# Editing a nanobody against a YmaF family protein

The target was a YmaF family protein from Eubacteriales.

Target sequence: MENKLHSHSFAGKTSNTEDHIHQYSGKTDETSDQIGHIHYIEGSTTLEEGHVHYYRIATSPAIYVNGGHYHVYMGNANFAKNHVQILAGDTSFYKKN

Starting nanobody, numbered sequentially along the chain: QVQLVESGGGSVQPGESLRLSCQASGRSPLIANWAWYRQAPGKQRELVARISLLGGARYGDSAWGRFTISRDNTRNTVYLQMTSLNVEDTAVYYCNGIVFYFGNGGEVDTYWGRGTQVTVSS

Backbone model:
């Protein structure tokens, strides 16, 4: 019996803090599609105003709809250049075939 | 609790436009993620569009290029602007809202409206 792992893609723009934004994108970690599972989004933002922010944010539990699921996330990137940025978005949809 | 109320449905001719809206009740928490789904008779419900808190939008295949999802966080409301409608867009359209309680251990609640009928016929 194989344990099927999956991941989601994510992309977005941070909150507008100190009159600038960063972009971010990537894939979550892999995990099994079990009821209530979460993922982490992790990475660094684009370079803006001479700096980046690093983030590692837990998603919501899976939100099941239409025979598949996605996740919502909301959290802070690390403190850099005397401020923080907020990431709030969602992941791509995953559906087993 | 949270109640989602759709409006703006109706009958139109092919090629016309229609704007749907959905508002969470006045005491509801801010909706983190909004979506529109639709279901035509004899078909499975499908995603039309989805929008996150900071405005990132995703579109289903049938909506791409013709529909625009947007939100007004001050009114806790989501919109769907539909253009170039055709008969295959005839369906009941449902709004969907996600409340995410990140500070409460990561719980999520899902809410659905009762739907609004869109009919495209000549």
């Amino acid at each position: 019996m194989e344990n099927k792992l999956h991941s989601h893609s994510f992309a977005g723009k941070t909150s507008n803090t100190e009159d600038h934004i960063h972009q971010y994108s990537g894939k979550t970690d892999e995990t099994s599609d079990q009821i209530g599972h979460i993922h982490y989004i992790e990475g660094s933002t684009t370079l803006e105003e001479g700096h980046v922010h690093y983030y590692r944010i837990a998603t919501s539990p899976a939100i099941y709809v239409n025979g598949g699921h996605y996740h919502v996330y909301m959290g802070n990137a690390n403190f850099a250049k005397n401020h923080v940025q907020i990431l709030a978005g969602d992941t791509s949809f995953y559906k087993k075939n | 609790q949270v109640q989602l109320v759709e409006s703006g449905g109706g009958s139109v001719q092919p090629g016309e436009s229609l704007r749907l809206s959905c508002q969470a009740s006045g005491r509801s928490p801010l909706i983190a993620n909004w979506a529109w789904y639709r279901q035509a008779p004899g078909k499975q419900r499908e995603l039309v569009a989805r929008i996150s808190l900071l405005g990132g939008a995703r579109y289903g295949d049938s909506a791409w290029g013709r529909f625009t999802i947007s939100r007004d966080n001050t009114r806790n409301t989501v919109y769907l602007q539909m253009t170039s409608l055709n008969v295959e867009d005839t369906a009941v359209y449902y709004c969907n809202g996600i409340v995410f309680y990140f500070g409460n251990g990561g719980e999520v609640d899902t809410y659905w409206g009762r739907g609004t009928q869109v009919t495209v016929s000549s």

All structures here were computed, and the binding outcomes are predictions drawn from them, not measurements.

## Design 1

The starting nanobody was the first template. Following L to W at position 54, R to Y at position 58 and F to V at position 100, predicted binding was far worse. No reliable pose emerged.

In CDR2, L54 had rested on target T14 and A88, while R58 made a salt bridge and a backbone hydrogen bond with target D90. F100 in CDR3 had covered target S60, V72, Y73 and M74. Tyrosine lacks arginine's charge and valine is much smaller than phenylalanine, so either could have hurt.

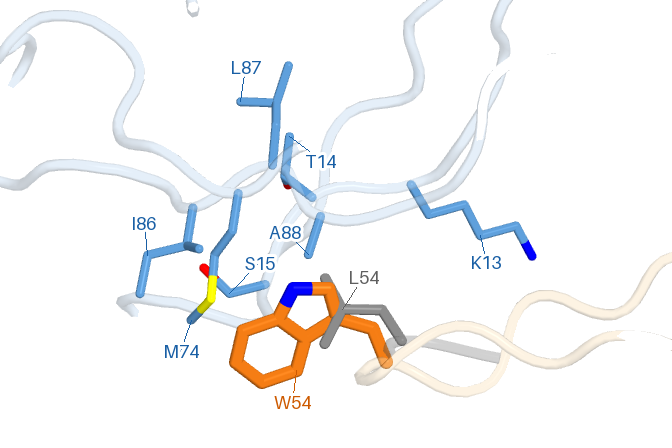
L to W at position 54 near target T14, I86 and A88, with the old side chain gray, the new one orange and target residues blue. These views use one predicted model apiece and draw its polar contacts as dashes; only those that persist from model to model count as bonds in the text.

## Design 2

According to the modelling, A to T at position 32, R to E at position 50 and R to F at position 58 severely compromised binding. The complex could not be placed reliably.

A32 in CDR1 had no consistent contact. R50 in CDR2 had leaned on target Y70, hydrogen-bonded to the T91 backbone and paired with D90. The edits removed both positive partners of that aspartate and put a negative charge nearby, a likely source of the loss.

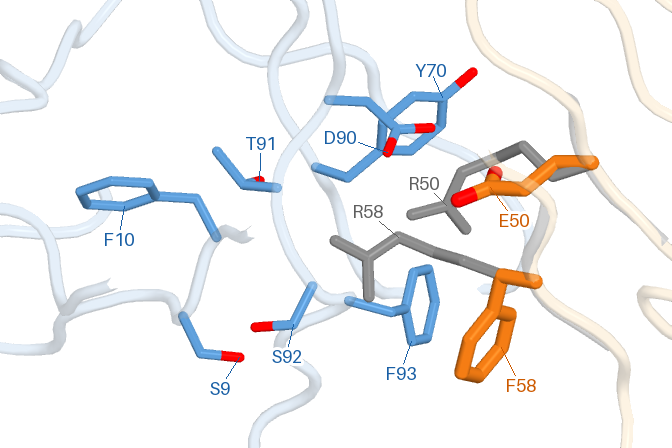
R to E at position 50 and R to F at position 58, overlaid on the template's pose near target Y70, D90 and T91.

## Design 3

Introduced into the template, S to D at position 52, R to H at position 58 and I to L at position 98 produced a large loss in predicted binding. The pose was uncertain.

S52 in CDR2 had sat against target G89, and I98 in CDR3 against target I63. Aspartate may have been repelled by neighbouring target D90, while histidine, short and mostly neutral, was probably a poor substitute for R58.

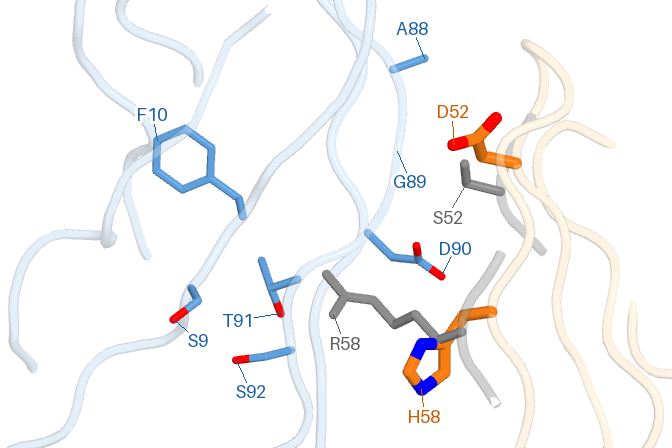
S to D at position 52 and R to H at position 58, near target G89 and D90.

## Design 4

For the variant with R to V at position 58, F to A at position 102 and G to A at position 106, computed affinity declined sharply. No dependable pose was found.

In CDR3, F102 had only grazed target M74, and G106 target S60 and P61. The likelier culprit was valine, which could reproduce neither of R58's polar links to target D90.

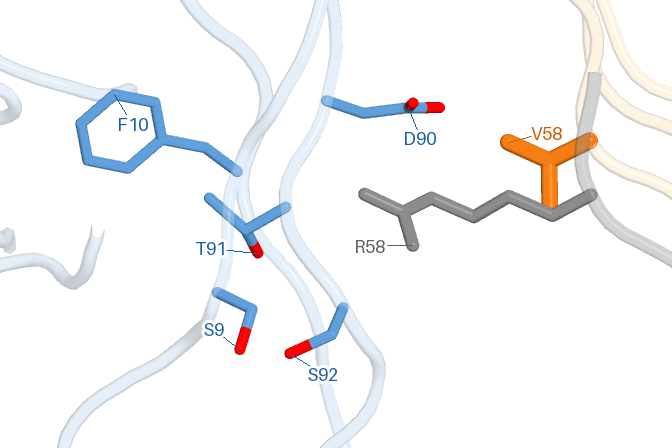
R to V at position 58, near target D90 and T91.

## Design 5

Next came L to S at position 30, L to Y at position 54 and V to I at position 108. The predicted result was a gain over the template.

Y54 kept leucine's contacts with target T14 and A88 and added S15 and I86. In CDR3, I108 retained target I63 and also reached S60 and V72. Position 30 in CDR1 had no lasting contact either way.

The broader ring and longer aliphatic side chain plausibly buried more surface, although framework R45 lost its hydrogen bonds to target N66, and I98 left target I63. All three edits were carried into the new template.

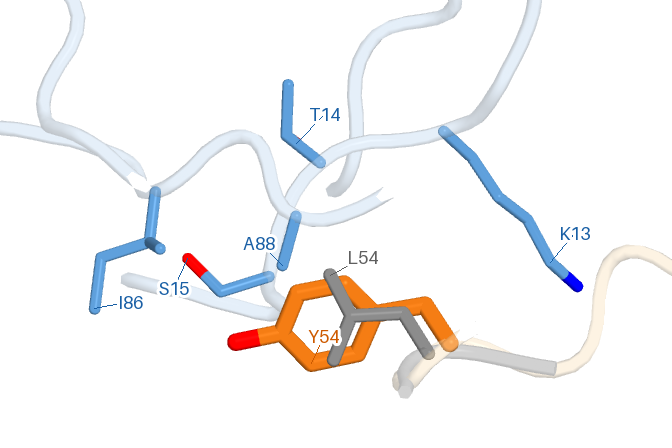
L to Y at position 54, near target T14, S15, I86 and A88.

## Design 6

The edits were R to L at position 50, S to L at position 52 and G to M at position 103. The predicted outcome was a heavy loss of affinity, with no trustworthy pose.

G103 in CDR3 had no regular partner. Leucine could not replace R50's bonds to target D90 and T91, and a second leucine may have been too bulky where S52 met target G89.

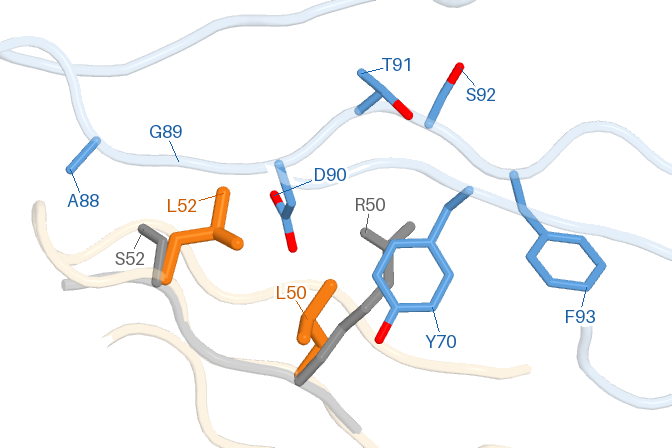
R to L at position 50 and S to L at position 52, overlaid on the template's pose near target G89, D90 and T91.

## Design 7

After S to Y at position 52, Y to L at position 54 and G to I at position 106, the target was predicted to be bound far worse. The pose was unresolved.

Restoring L54 presumably surrendered target S15 and I86, but leucine had supported a pose before. Crowding seemed more likely, either from tyrosine at target G89 or from isoleucine where G106 had skimmed target A58 through P61.

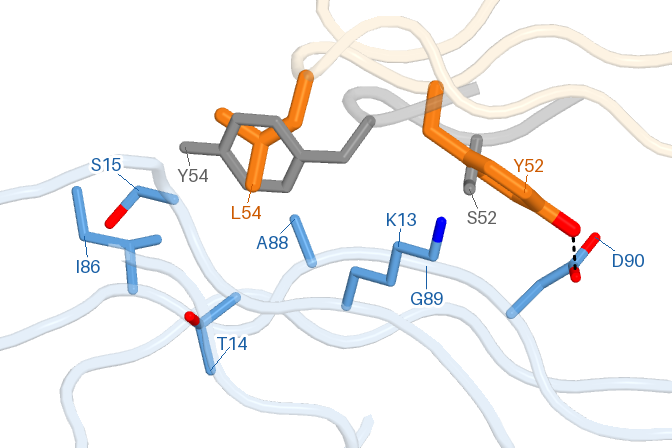
Y to L at position 54 and S to Y at position 52, near target S15, I86, A88 and G89.

## Design 8

In the calculations, F to H at position 102, G to P at position 103 and G to T at position 106 appeared to boost binding.

T106 settled against target A58 and T59, which glycine had only brushed. P103 lightly touched target M74, and position 102 stayed without a stable contact. The unedited N104 gained a backbone-to-backbone hydrogen bond with target M74 and another bond to the target N76 backbone.

Replacing two flexible glycines may have steadied CDR3 against this strand, though no single edit could be credited. This design became the template.

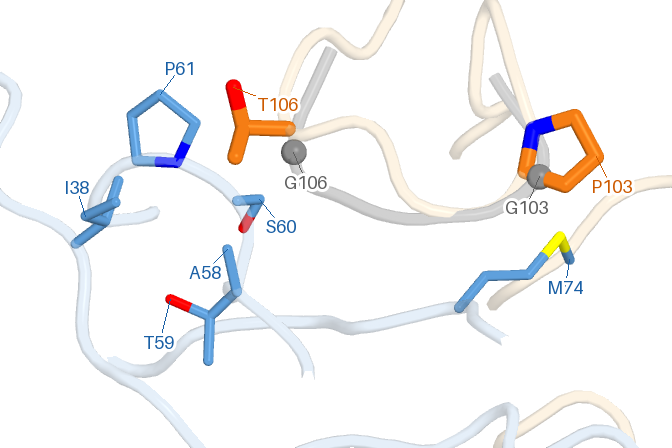
G to T at position 106 and G to P at position 103, near target A58, T59 and M74.

## Design 9

Placed in the template, S to D at position 52, L to R at position 53 and N to E at position 104 caused a steep drop in predicted binding. No convincing pose remained.

All three put charge at neutral contacts: S52 on target G89, CDR2's L53 on target A88, and N104 along target M74, G75 and N76. Burying those charges would probably have been costly.

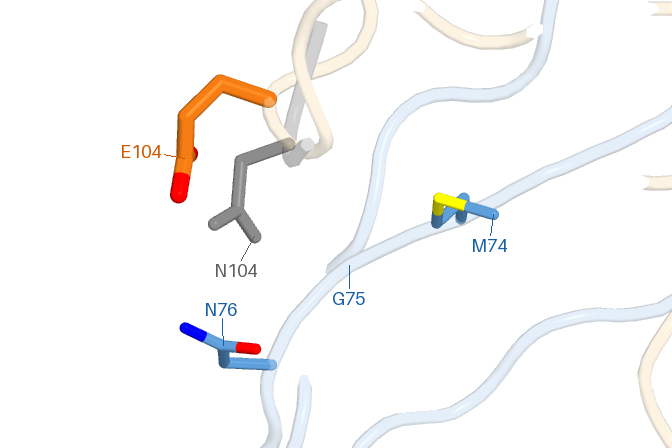
N to E at position 104, overlaid on the template's pose near target M74, G75 and N76.

## Design 10

With S to I at position 52, N to D at position 104 and I to L at position 108, modelled affinity fell greatly. The binder's placement was uncertain.

Aspartate matches asparagine's shape but lacks its amide donor, which may have cost the bond to target N76. Isoleucine could also have crowded target G89, and leucine might have fitted target S60 and I63 differently from I108.

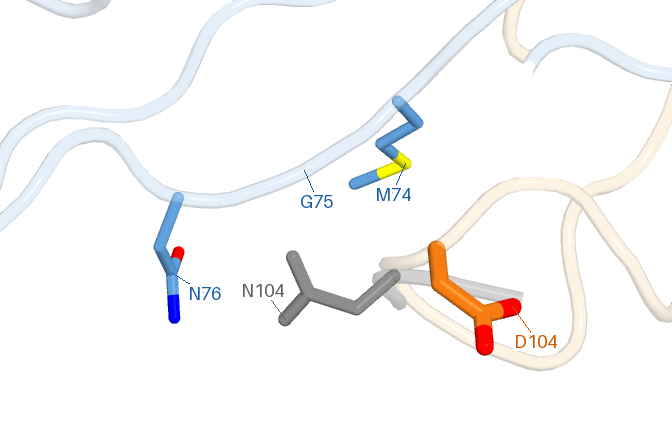
N to D at position 104, near target M74, G75 and N76.

## Design 11

This design combined R to Y at position 50, G to I at position 105 and T to L at position 106. The result was a large predicted loss relative to the template, without a credible pose.

Tyrosine could not keep R50's salt bridge with target D90. The other edits added bulk to CDR3, where G105 had glanced off target A58 and M74 and T106 already met target A58 and T59.

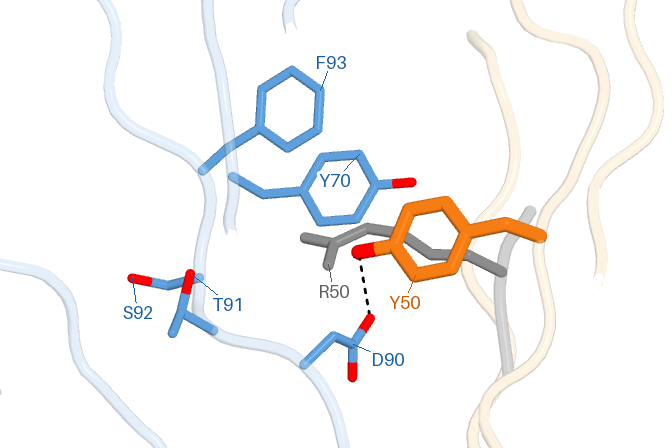
R to Y at position 50, near target Y70, D90 and T91.

## Design 12

Here the edits were L to K at position 53, R to Q at position 58 and N to S at position 104. The prediction was a major loss of affinity, and the pose was unreliable.

Glutamine can hydrogen-bond but lacks the charge R58 offered target D90. Lysine brought charge to L53's nonpolar contact with target A88, and serine may have been too short to reach the target N76 backbone.

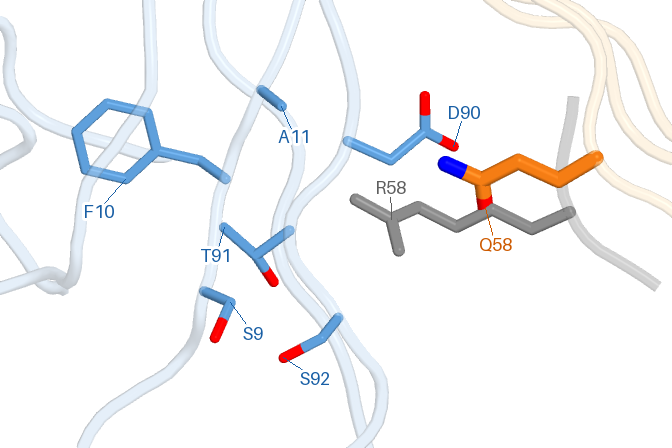
R to Q at position 58, near target D90 and T91.

## Design 13

Following R to Y at position 50, S to A at position 52 and I to L at position 98, binding was expected to be far weaker. No firm pose was obtained.

The edits at S52, against target G89, and I98, now against target V72, were conservative. That pointed toward R50's lost pairing with target D90, without isolating it.

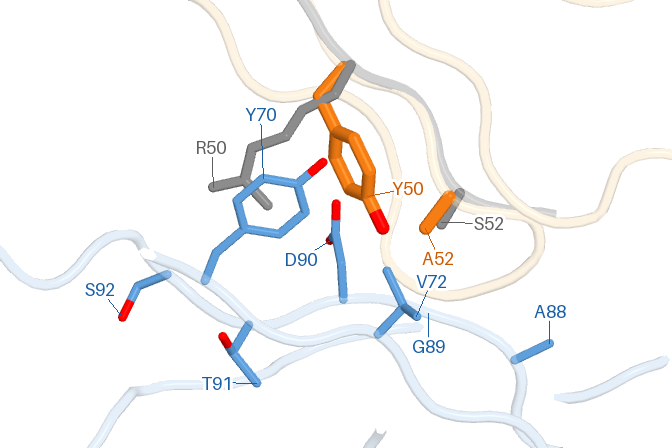
R to Y at position 50 and S to A at position 52, overlaid on the template's pose near target Y70, G89 and D90.

## Design 14

By the computed estimate, R to N at position 50, S to T at position 52 and F to L at position 100 badly compromised binding. The pose was again uncertain.

Asparagine, short and neutral, was unlikely to span target Y70, D90 and T91 as R50 had. Threonine added a branch beside target G89, and leucine removed the ring that had lain over target V72, Y73 and M74.

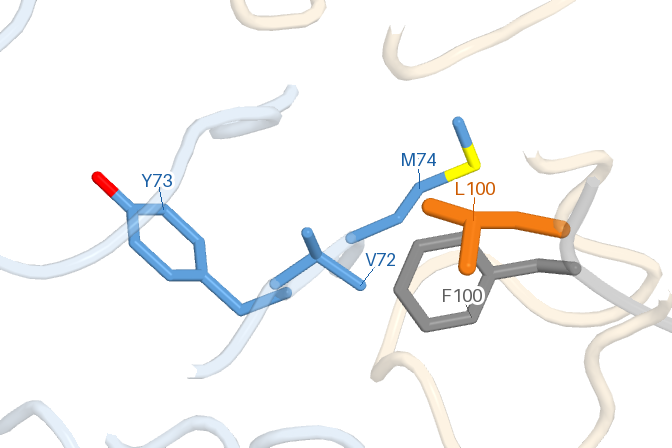
F to L at position 100, overlaid on the template's pose near target V72, Y73 and M74.

## Design 15

Added to the template, I to T at position 98, F to L at position 100 and P to V at position 103 produced a large predicted loss in binding.

This time a pose survived. L100 kept phenylalanine's partners, target V72, Y73 and M74, and V103 gained firmer contact with target M74 and G75. However, T98 only grazed target I63 and V72, where isoleucine had pressed on V72, and T106 lost target T59.

These modest shifts did not fully explain the drop. Less nonpolar burial and a looser loop without proline were both possible.

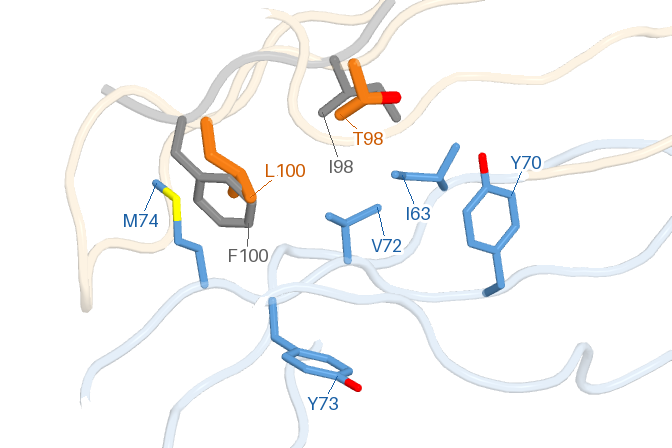
F to L at position 100 and I to T at position 98, near target I63, V72, Y73 and M74.

## Design 16

For R to S at position 50, F to E at position 100 and N to G at position 104, predicted affinity declined steeply. No reliable pose was left.

Serine gave up the salt bridge to target D90, glutamate put charge on the hydrophobic patch around target V72 and M74, and glycine removed the amide near target N76. Any of these might have sufficed.

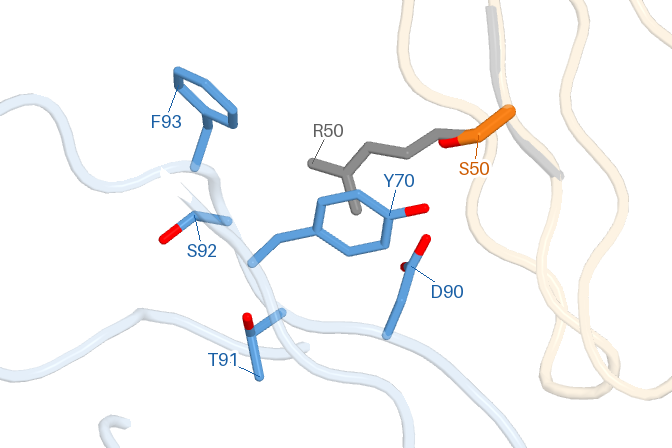
R to S at position 50, overlaid on the template's pose near target Y70, D90 and T91.

## Design 17

This design carried A to Q at position 32, N to F at position 33 and T to Q at position 110. The modelled result was a gain in binding over the template.

In CDR1, Q32 lay against target M74, which alanine had scarcely reached. F33 kept asparagine's contact with target V72 and added A88 and G89. Q110 in CDR3, where threonine had no steady partner, just brushed target I63. F100 regained target S60, while I98 lost target V72.

The larger CDR1 side chains plausibly filled space over a mostly nonpolar surface. All three edits were kept.

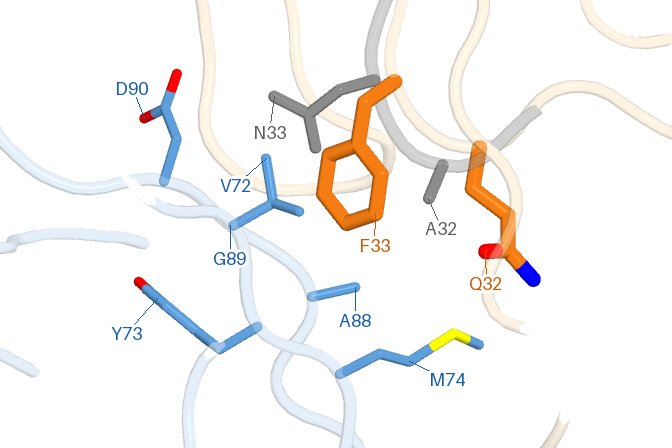
N to F at position 33 and A to Q at position 32, near target V72, M74, A88 and G89.

## The best design and what the target favors

Design 17, which included the edits from designs 5 and 8, was the best overall. Its modelled interface was confident, and its predicted binding was far better than the starting nanobody's.

Final sequence: QVQLVESGGGSVQPGESLRLSCQASGRSPSIQFWAWYRQAPGKQRELVARISLYGGARYGDSAWGRFTISRDNTRNTVYLQMTSLNVEDTAVYYCNGIVFYHPNGTEIDQYWGRGTQVTVSS

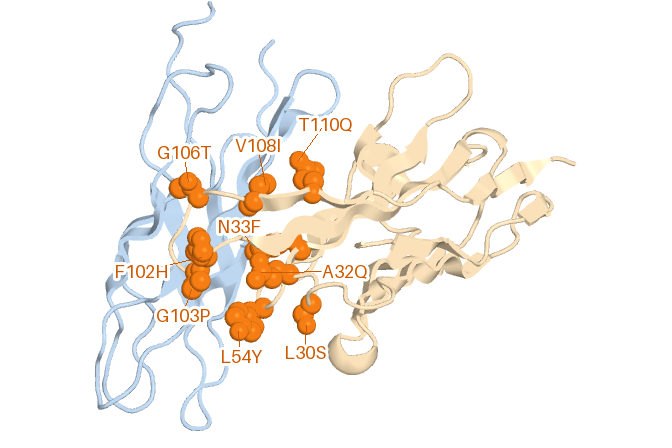
The final complex, with the target pale blue, the binder pale orange and side chains that differ from the start as orange spheres.

Edits always came in threes, so preferences at individual positions are inferences. The predictions favored arginines at binder positions 50 and 58, both paired with target D90, and a small serine at 52 against target G89. Every design that altered one of these lost its pose.

Around that anchor, they favored broad, uncharged contacts: Y54 on target T14, S15, I86 and A88, L53 on target A88, F33 between target V72 and G89, and Q32 on target M74. In CDR3, they favored F100 over target V72 to M74, I108 on target S60 and I63, and a compact T106, finally against target I38 and T59. N104 supplied hydrogen bonds to the target backbone, perhaps helped by a loop stiffened with P103.

The predictions argued against removing either arginine's charge, adding bulk or acid at 52, placing charges at 53, 100 or 104, and shrinking the hydrophobic side chains at 98 and 100.